Target, the phosphohistidine phosphatase SixA from Motiliproteus: MSLQLLLMRHGEAAFSSPDEMRELTQRGREHTLQVSRECLDSLAGIDRVYVSPYLRAKQTLQLIGSLAELPAAETYAGLTPDSDIDALIEWLQPQQGKVLLVAHNPLLSRLLSQLLGDSGHYGFDTSTMAQLTMPLAASGCAELDWIKYPR

Starting minibinder, 76 residues: SVDFEELSADELKKLSNALVDRLAKEDPKMTPANAAYYRSVLSRNLTQEQALKVLFDIIDDYGAYDAAVEEYERLQ

The two are predicted to dock like this:
């Protein structure tokens, strides 16, 4: 009854309006593919996929799915940039197995820090993927398995 | 055009704090909790590379490149 949580920050997106419809740049696409290729072993066996409703997150997931076989994704409103971190951790509590979340900063950096029980921020760039393992989703209960940055 | 990579750590922190302050007034997604998070990170003793990453973290997720340029120009 443990959770392996993969966190993916969306790729670099163009500066256009409206915000929710901003699309990945070519660089954001290339970085997402590069990181996904380096993480293919870890992307195997994913049980659940949740994605922010924002287009840049959905496009990021589409690129991951072009390289790895993923279950059908569920759009989850709790993964938007303005989502509440305590509500997100509460929502994670019943999750089990291997779960991929595709979302935004600072939400993902805050989630990572709270689950690890530290104050790290500096390493969660666009197209960055991280994996945590925890017996349950609660503050300070996770261990960081790895973090992979685009190059 | 502005080359943010050439700014010092202190200049980048000052710019990033100005950008957070502006976005807190203008963008509902810069919630009080998110602003507090960034201000806490920016209060640390950051290297230039770390400060640059924080600036671009904000720019990239808030679509705030033009706002960052405007704040830079205001600070000159």
């Amino acid at each position: 009854m443990s959770l392996q949580l993969l966190l993916m920050r969306h790729g670099e997106a163009a500066f256009s309006s409206p915000d929710e419809m901003r699309e990945l740049t070519q660089r954001g696409r290339e970085h997402t593919l590069q990181v996904s290729r380096e993480c293919l072993d870890s992307l195997a066996g994913i049980d659940r996929v949740y994605v922010s409703p924002y287009l840049r997150a959905k496009q990021t997931l589409q690129l991951i799915g072009s390289l790895a076989e993923l279950p059908a994704a569920e759009t989850y409103a709790g993964l938007t940039p303005d989502s509440d971190i305590d509500a997100l951790i509460e929502w994670l509590q019943p999750q089990q197995g291997k779960v991929l979340l595709v979302a935004h900063n600072p939400l993902l950096s805050r989630l990572l820090s709270q689950l690890l029980g530290d104050s790290g921020h500096y390493g969660f760039d666009t197209s960055t993927m991280a994996q945590l393992t925890m017996p349950l989703a609660a503050s300070g209960c996770a261990e960081l398995d790895w973090i992979k940055y685009p190059r | 055009s502005v080359d943010f990579e050439e700014l010092s750590a202190d200049e980048l922190k000052k710019l990033s704090n100005a950008l957070v302050d502006r976005l807190a007034k203008e963008d509902p997604k810069m919630t009080p909790a998110n602003a507090a998070y960034y201000r806490s990170v920016l209060s640390r003793n950051l290297t230039q590379e770390q400060a640059l990453k924080v600036l671009f973290d904000i720019i990239d997720d808030y679509g705030a490149y033009d706002a960052a340029v405007e704040e830079y120009e205001r600070l000159q």

The site on the target includes a basic pocket lined by R9, H10, R22, R56, H104 and N105, and a neighbouring surface around P106, R110 and H121. The binder's helix 3 faces the pocket, its helix 2 lies along that surface, and a loop reaches target D19 and D82.

All structures and binding changes here are computed predictions, not measurements. Substitutions are always in the binder, and each candidate is compared with the parent sequence, the best design so far.

Problem: Binder N34, in helix 2, hydrogen-bonds to target R110 and the P81 backbone, while loop residue R44 bonds to the target's S119 backbone. Does N34V with R44T cost any predicted binding?

Solution: Yes, a great deal. The binder can no longer be placed reliably. Valine cannot make asparagine's side-chain hydrogen bonds, a plausible cause, though R44T may contribute.

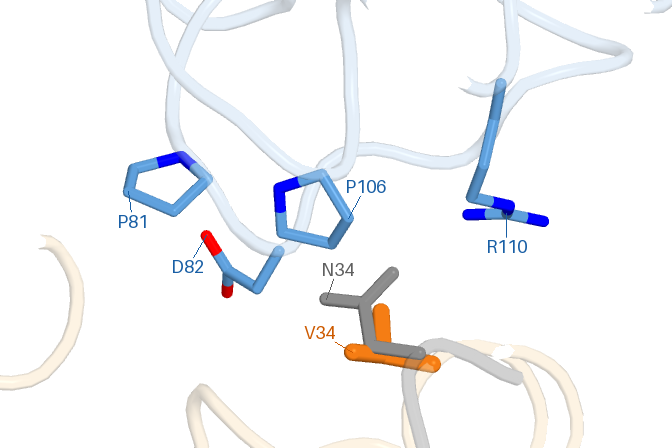
N34V near target P81, D82, P106 and R110, with the old side chain gray, the new one orange and target residues blue. Dashes in these pictures mark polar contacts in a single prediction; a bond that most other predictions lack is treated as absent in the text.

Problem: Binder loop residue T31 touches target D82. In helix 3, D61 forms a salt bridge with target R9 and hydrogen-bonds to H10, R22, R56 and N105. Does T31Y with D61S help or hurt?

Solution: It hurts predicted binding. Y31 still touches target D82, but S61 keeps only a bond to the N105 backbone. Binder D60 gains salt bridges to target R9 and R22, apparently too little compensation for the lost carboxylate.

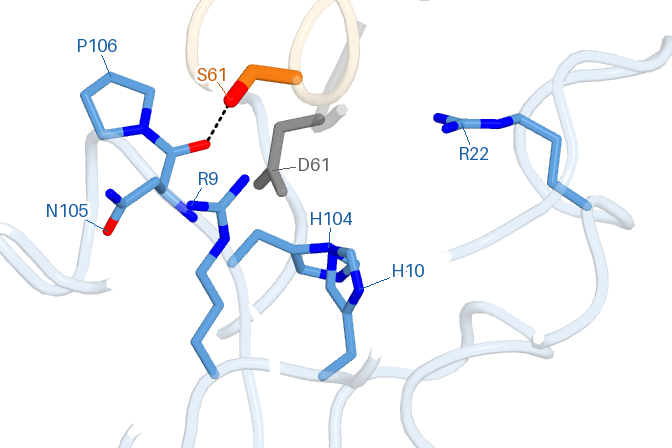
D61S near target R9, H10, R22 and N105.

Problem: Binder R44 bonds to the target's S119 backbone, and loop residue A64 grazes target F15. Rate R44A with A64R as positive, negative or null for affinity.

Solution: Positive, the prediction says, and this becomes the parent sequence. A44 has no lasting target contact and R64 only grazes F15. The S119 bond seems dispensable, but the contacts do not explain the gain.

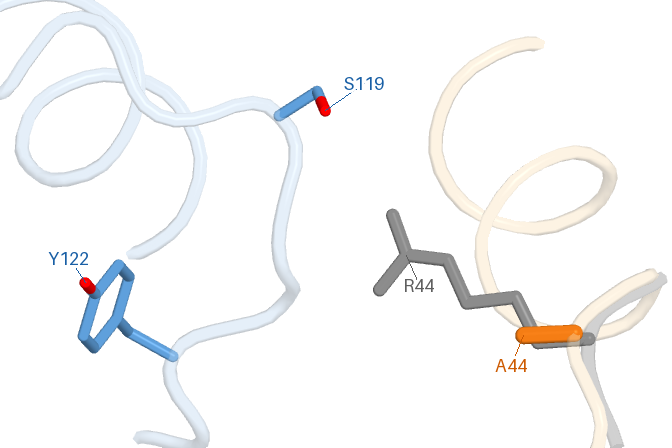
R44A near target S119 and Y122.

Problem: Binder V41, in helix 2, rests against target H121, and loop residue G63 lies just within reach of target F15 and R22. True or false: V41M with G63D strengthens binding.

Solution: False; predicted binding is much weaker. M41 keeps the H121 contact. D63 meets target F15 and pairs with R22 but approaches the acidic D19. Repulsion, or losing glycine's flexibility, may outweigh the new salt bridge.

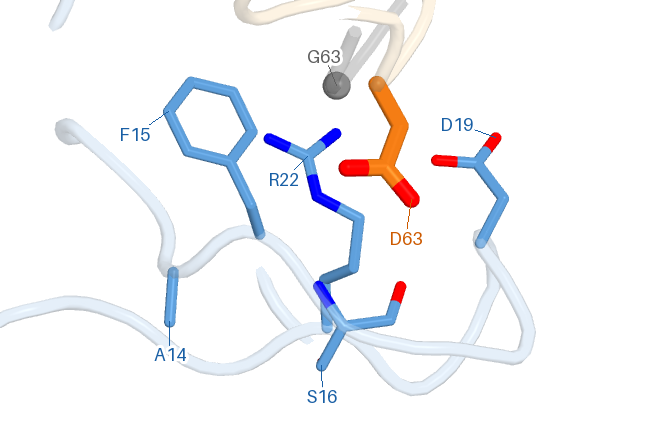
G63D near target F15, D19 and R22.

Problem: Binder Y37, in helix 2, covers target P106, S109 and R110 and hydrogen-bonds to H121. D60, in helix 3, touches target T126 and bonds through its backbone to R22. What happens to binding with Y37N and D60S?

Solution: Predicted binding deteriorates sharply, and no dependable complex emerges. Asparagine is probably too small to cover the ring's patch, although D60S also removes a charge beside the basic pocket.

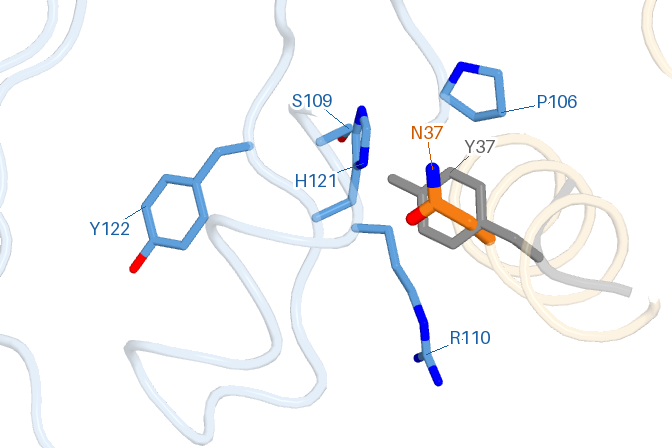
Y37N near target P106, S109, R110 and H121.

Problem: Binder loop residue K29 pairs with target D19 and lies against Y54, P81 and D82; V41 touches target H121. Summarise the binding consequence of K29R with V41A.

Solution: Reduced binding is predicted. R29 keeps the salt bridge but leaves target Y54 and P81 and nears R56, which may repel it. A41 still touches H121, while binder Y37 loses its hydrogen bond there.

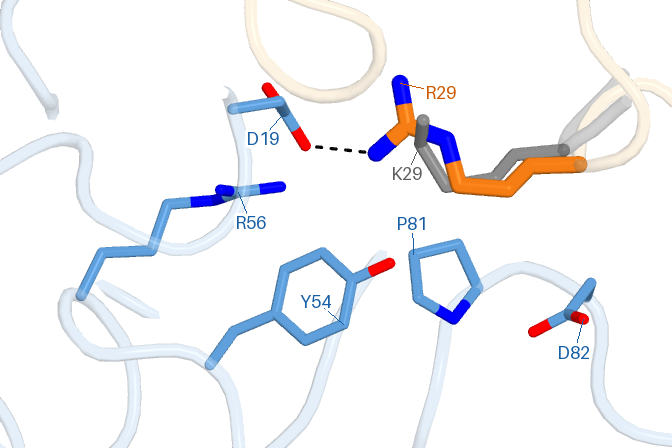
K29R near target D19, Y54, R56, P81 and D82.

Problem: In helix 3, binder F56 brushes target R9, and D60 contacts target R22 and T126. Does F56Y with D60R cost any binding?

Solution: Yes, the predicted loss is large. Y56 makes no lasting contact. R60 keeps its backbone bond to target R22 but sits near R27, and binder D57 and D61 lose pocket contacts. Reversing the charge probably suits this basic region poorly.

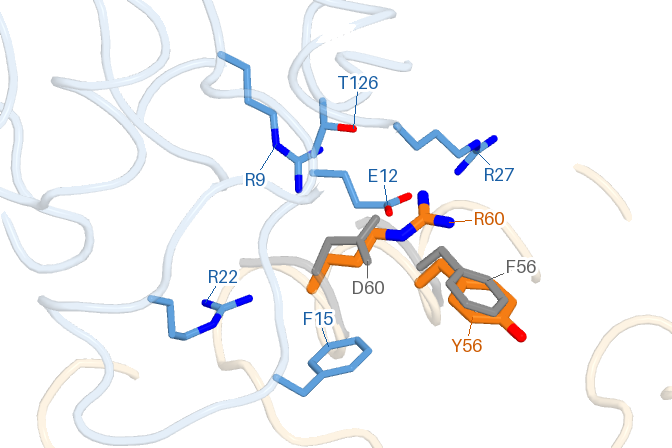
D60R and F56Y near target R9, R22, R27 and T126.

Problem: Binder K29 pairs with target D19, and A33, in helix 2, skims target R110. Does K29R with A33E help or hurt?

Solution: It hurts predicted binding badly. R29 again approaches target R56, and E33 forms no salt bridge with R110. Both arginine candidates lose the Y54 and P81 contacts, suggesting lysine fits better, though neither isolates K29R.

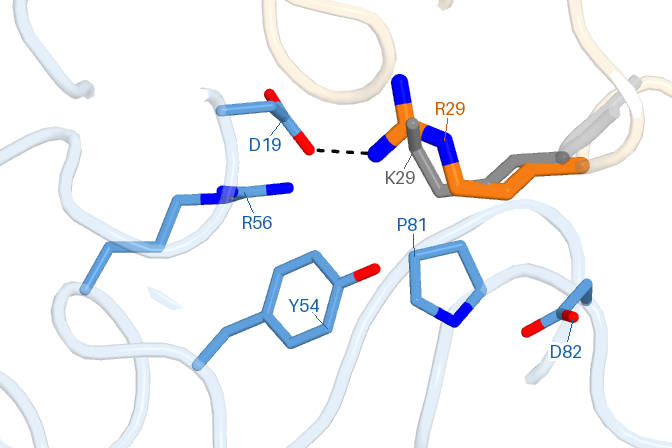
K29R near target D19, Y54, R56 and P81.

Problem: Binder Y38, in helix 2, leans on target P106, and R64 grazes target F15. Rate Y38F with R64K as positive, negative or null.

Solution: Strongly negative in the prediction. Both new residues keep those contacts, but binder D57 loses packing with target N105 and nears the like-charged D125. The contacts do not show why such conservative changes disturb helix 3.

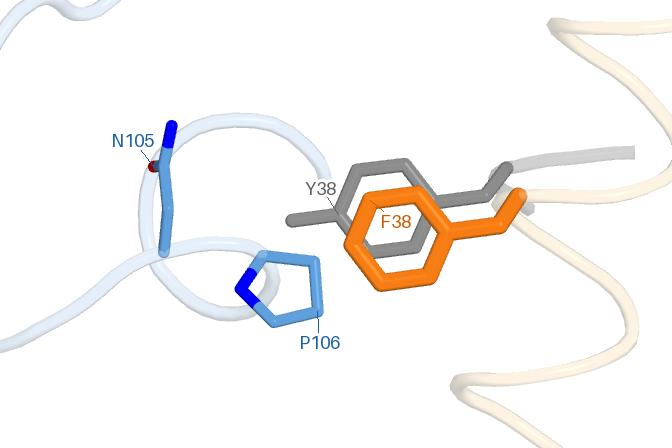
Y38F near target N105 and P106.

Problem: Binder V41 touches target H121, and D61 sits in the target pocket, paired with R9. True or false: V41T with D61H strengthens binding.

Solution: False; predicted binding falls steeply and the binder's placement becomes uncertain. Histidine, like serine earlier, lacks the negative charge this pocket seems to prefer, though V41T may share the blame.

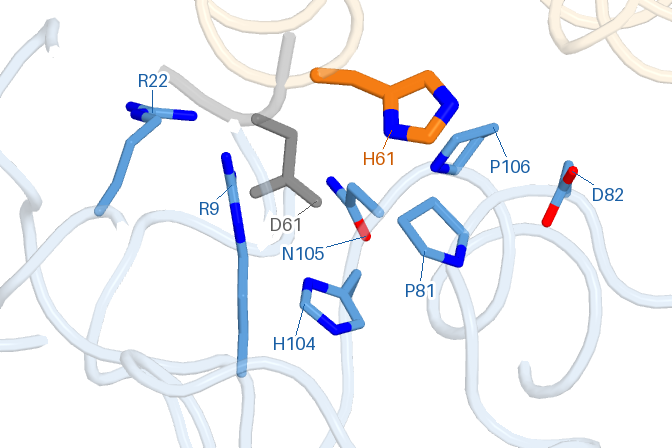
D61H near target R9, R22, H104 and N105.

Problem: Binder Y37 spans target P106 to H121, while D57, in helix 3, pairs with target R9 and hydrogen-bonds to N105. What happens to binding with Y37W and D57L?

Solution: It is expected to deteriorate severely, with no trustworthy arrangement to inspect. Leucine cannot replace aspartate's polar bonds, and tryptophan may fit the tyrosine's patch poorly; either could be responsible.

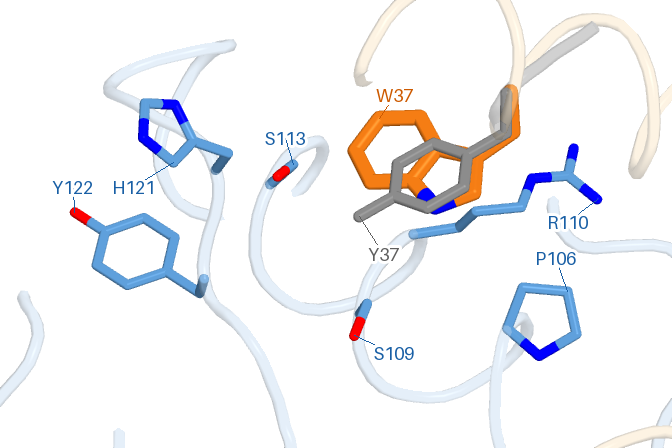
Y37W near target P106, R110 and H121.

Problem: Binder Y37 and V41 both meet target H121 from helix 2. Summarise the binding consequence of Y37A with V41S.

Solution: Greatly reduced predicted binding, without a reliable docked structure. Shrinking both side chains probably strips too much packing from this face of the helix.

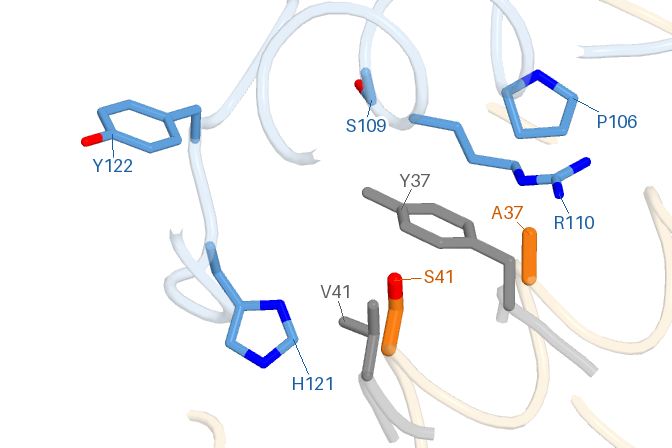
Y37A and V41S near target P106, R110, H121 and Y122.

Problem: Binder T31 touches target D82, and Y38 rests on target P106. Does T31A with Y38H cost any binding?

Solution: Yes, a large loss is predicted. A31 leaves target D82. H38 still meets P106, but binder D57 loses hydrogen bonds to target R9 and N105 and nears D125. The similar shift with F38 hints that tyrosine helps position helix 3.

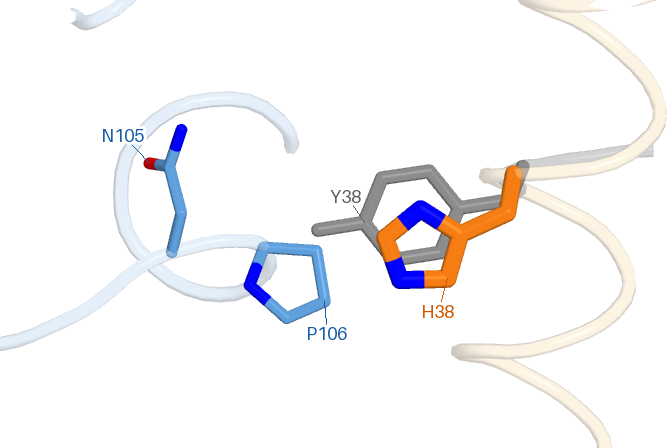
Y38H near target N105 and P106.

Problem: In the binder loop, P28 brushes target D82, and K29 contacts target D19, Y54, P81 and D82. Does P28E with K29G help or hurt?

Solution: It hurts predicted binding severely. E28 has no lasting contact, and G29 only skims target D82. Losing the salt bridge and lysine's packing, while loosening the loop, is a likely explanation.

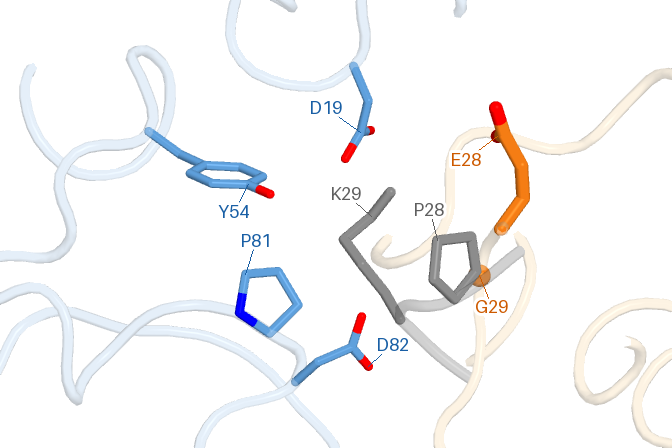
K29G and P28E near target D19, Y54, P81 and D82.

Problem: Binder V41 touches target H121, and Y62, in helix 3, rests against target P106. Rate V41N with Y62N as positive, negative or null.

Solution: Positive in the prediction, giving a new parent sequence. N41 has no lasting contact and N62 only brushes target D19. Binder D60 gains a salt bridge to target R9, and F56 settles against F15, while K29 loses packing. A shifted fit may explain the gain, but neither substitution can be credited alone.

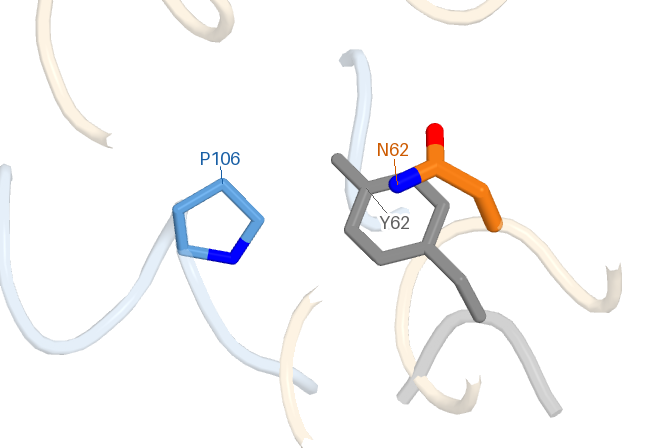
Y62N near target P106.

Problem: Binder D61 now pairs with target R9 and touches N105 and P106, while N62 brushes target D19. True or false: D61E with N62Y strengthens binding.

Solution: True, predicted binding improves, and this becomes the parent sequence. E61 pairs with both target R9 and R56 and hydrogen-bonds to H10, H104 and the N105 backbone. Binder K29 regains its packing, while D60 gives up its R9 bridge. The restored Y62 makes only glancing contacts, so glutamate's longer reach is the likelier, though unisolated, cause.

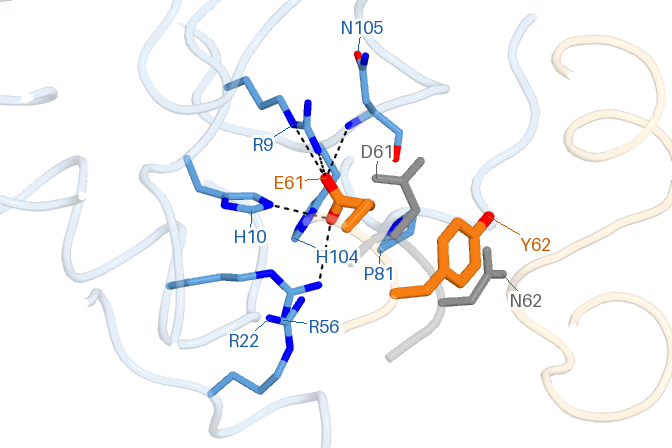
D61E and N62Y near target R9, H10, R56 and H104.

Problem: Binder V2, near the N-terminus, has no lasting target contact, and Y65, in helix 4, lies against target F15. What happens to binding with V2L and Y65R?

Solution: Predicted binding stays about level, so the parent sequence stands. L2 remains uninvolved, and R65 still meets target F15, perhaps because arginine's long side chain can also lie against a ring.

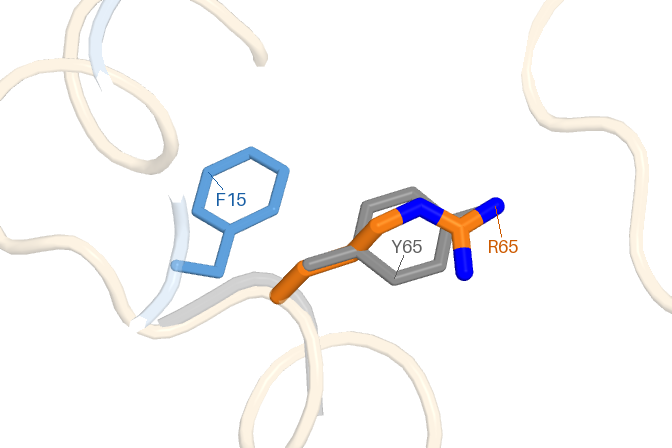
Y65R near target F15.

The best design carries V41N, R44A, D61E and A64R, with tyrosine restored at 62. It is predicted to bind far better than the start, with a confidently modelled interface in which binder N41 now hydrogen-bonds to target H121.

Final sequence: SVDFEELSADELKKLSNALVDRLAKEDPKMTPANAAYYRSNLSANLTQEQALKVLFDIIDEYGRYDAAVEEYERLQ

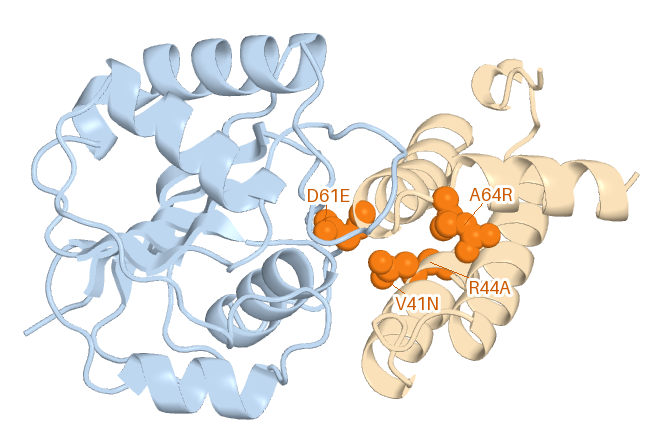
The final complex, with the target pale blue, the binder pale orange and side chains that differ from the start as orange spheres.

The predictions favor acidic binder residues at the target's basic pocket: glutamate at 61, reaching R9 and R56, with aspartates at 57 and 60. In helix 2 they favor asparagine at 34 for target P81 and R110, tyrosines at 37 and 38 over P106, and asparagine at 41 beside H121. Binder K29 and K53 complement target D19 and D125, and I59 and Y65 cover target F15, though 65 tolerates arginine.

Every candidate changes two residues, so the warnings are inferences. The predictions disfavor removing or reversing negative charge at the pocket, replacing the helix 2 tyrosines, and placing like charges together, as with arginine at 29 near target R56 or aspartate at 63 near target D19.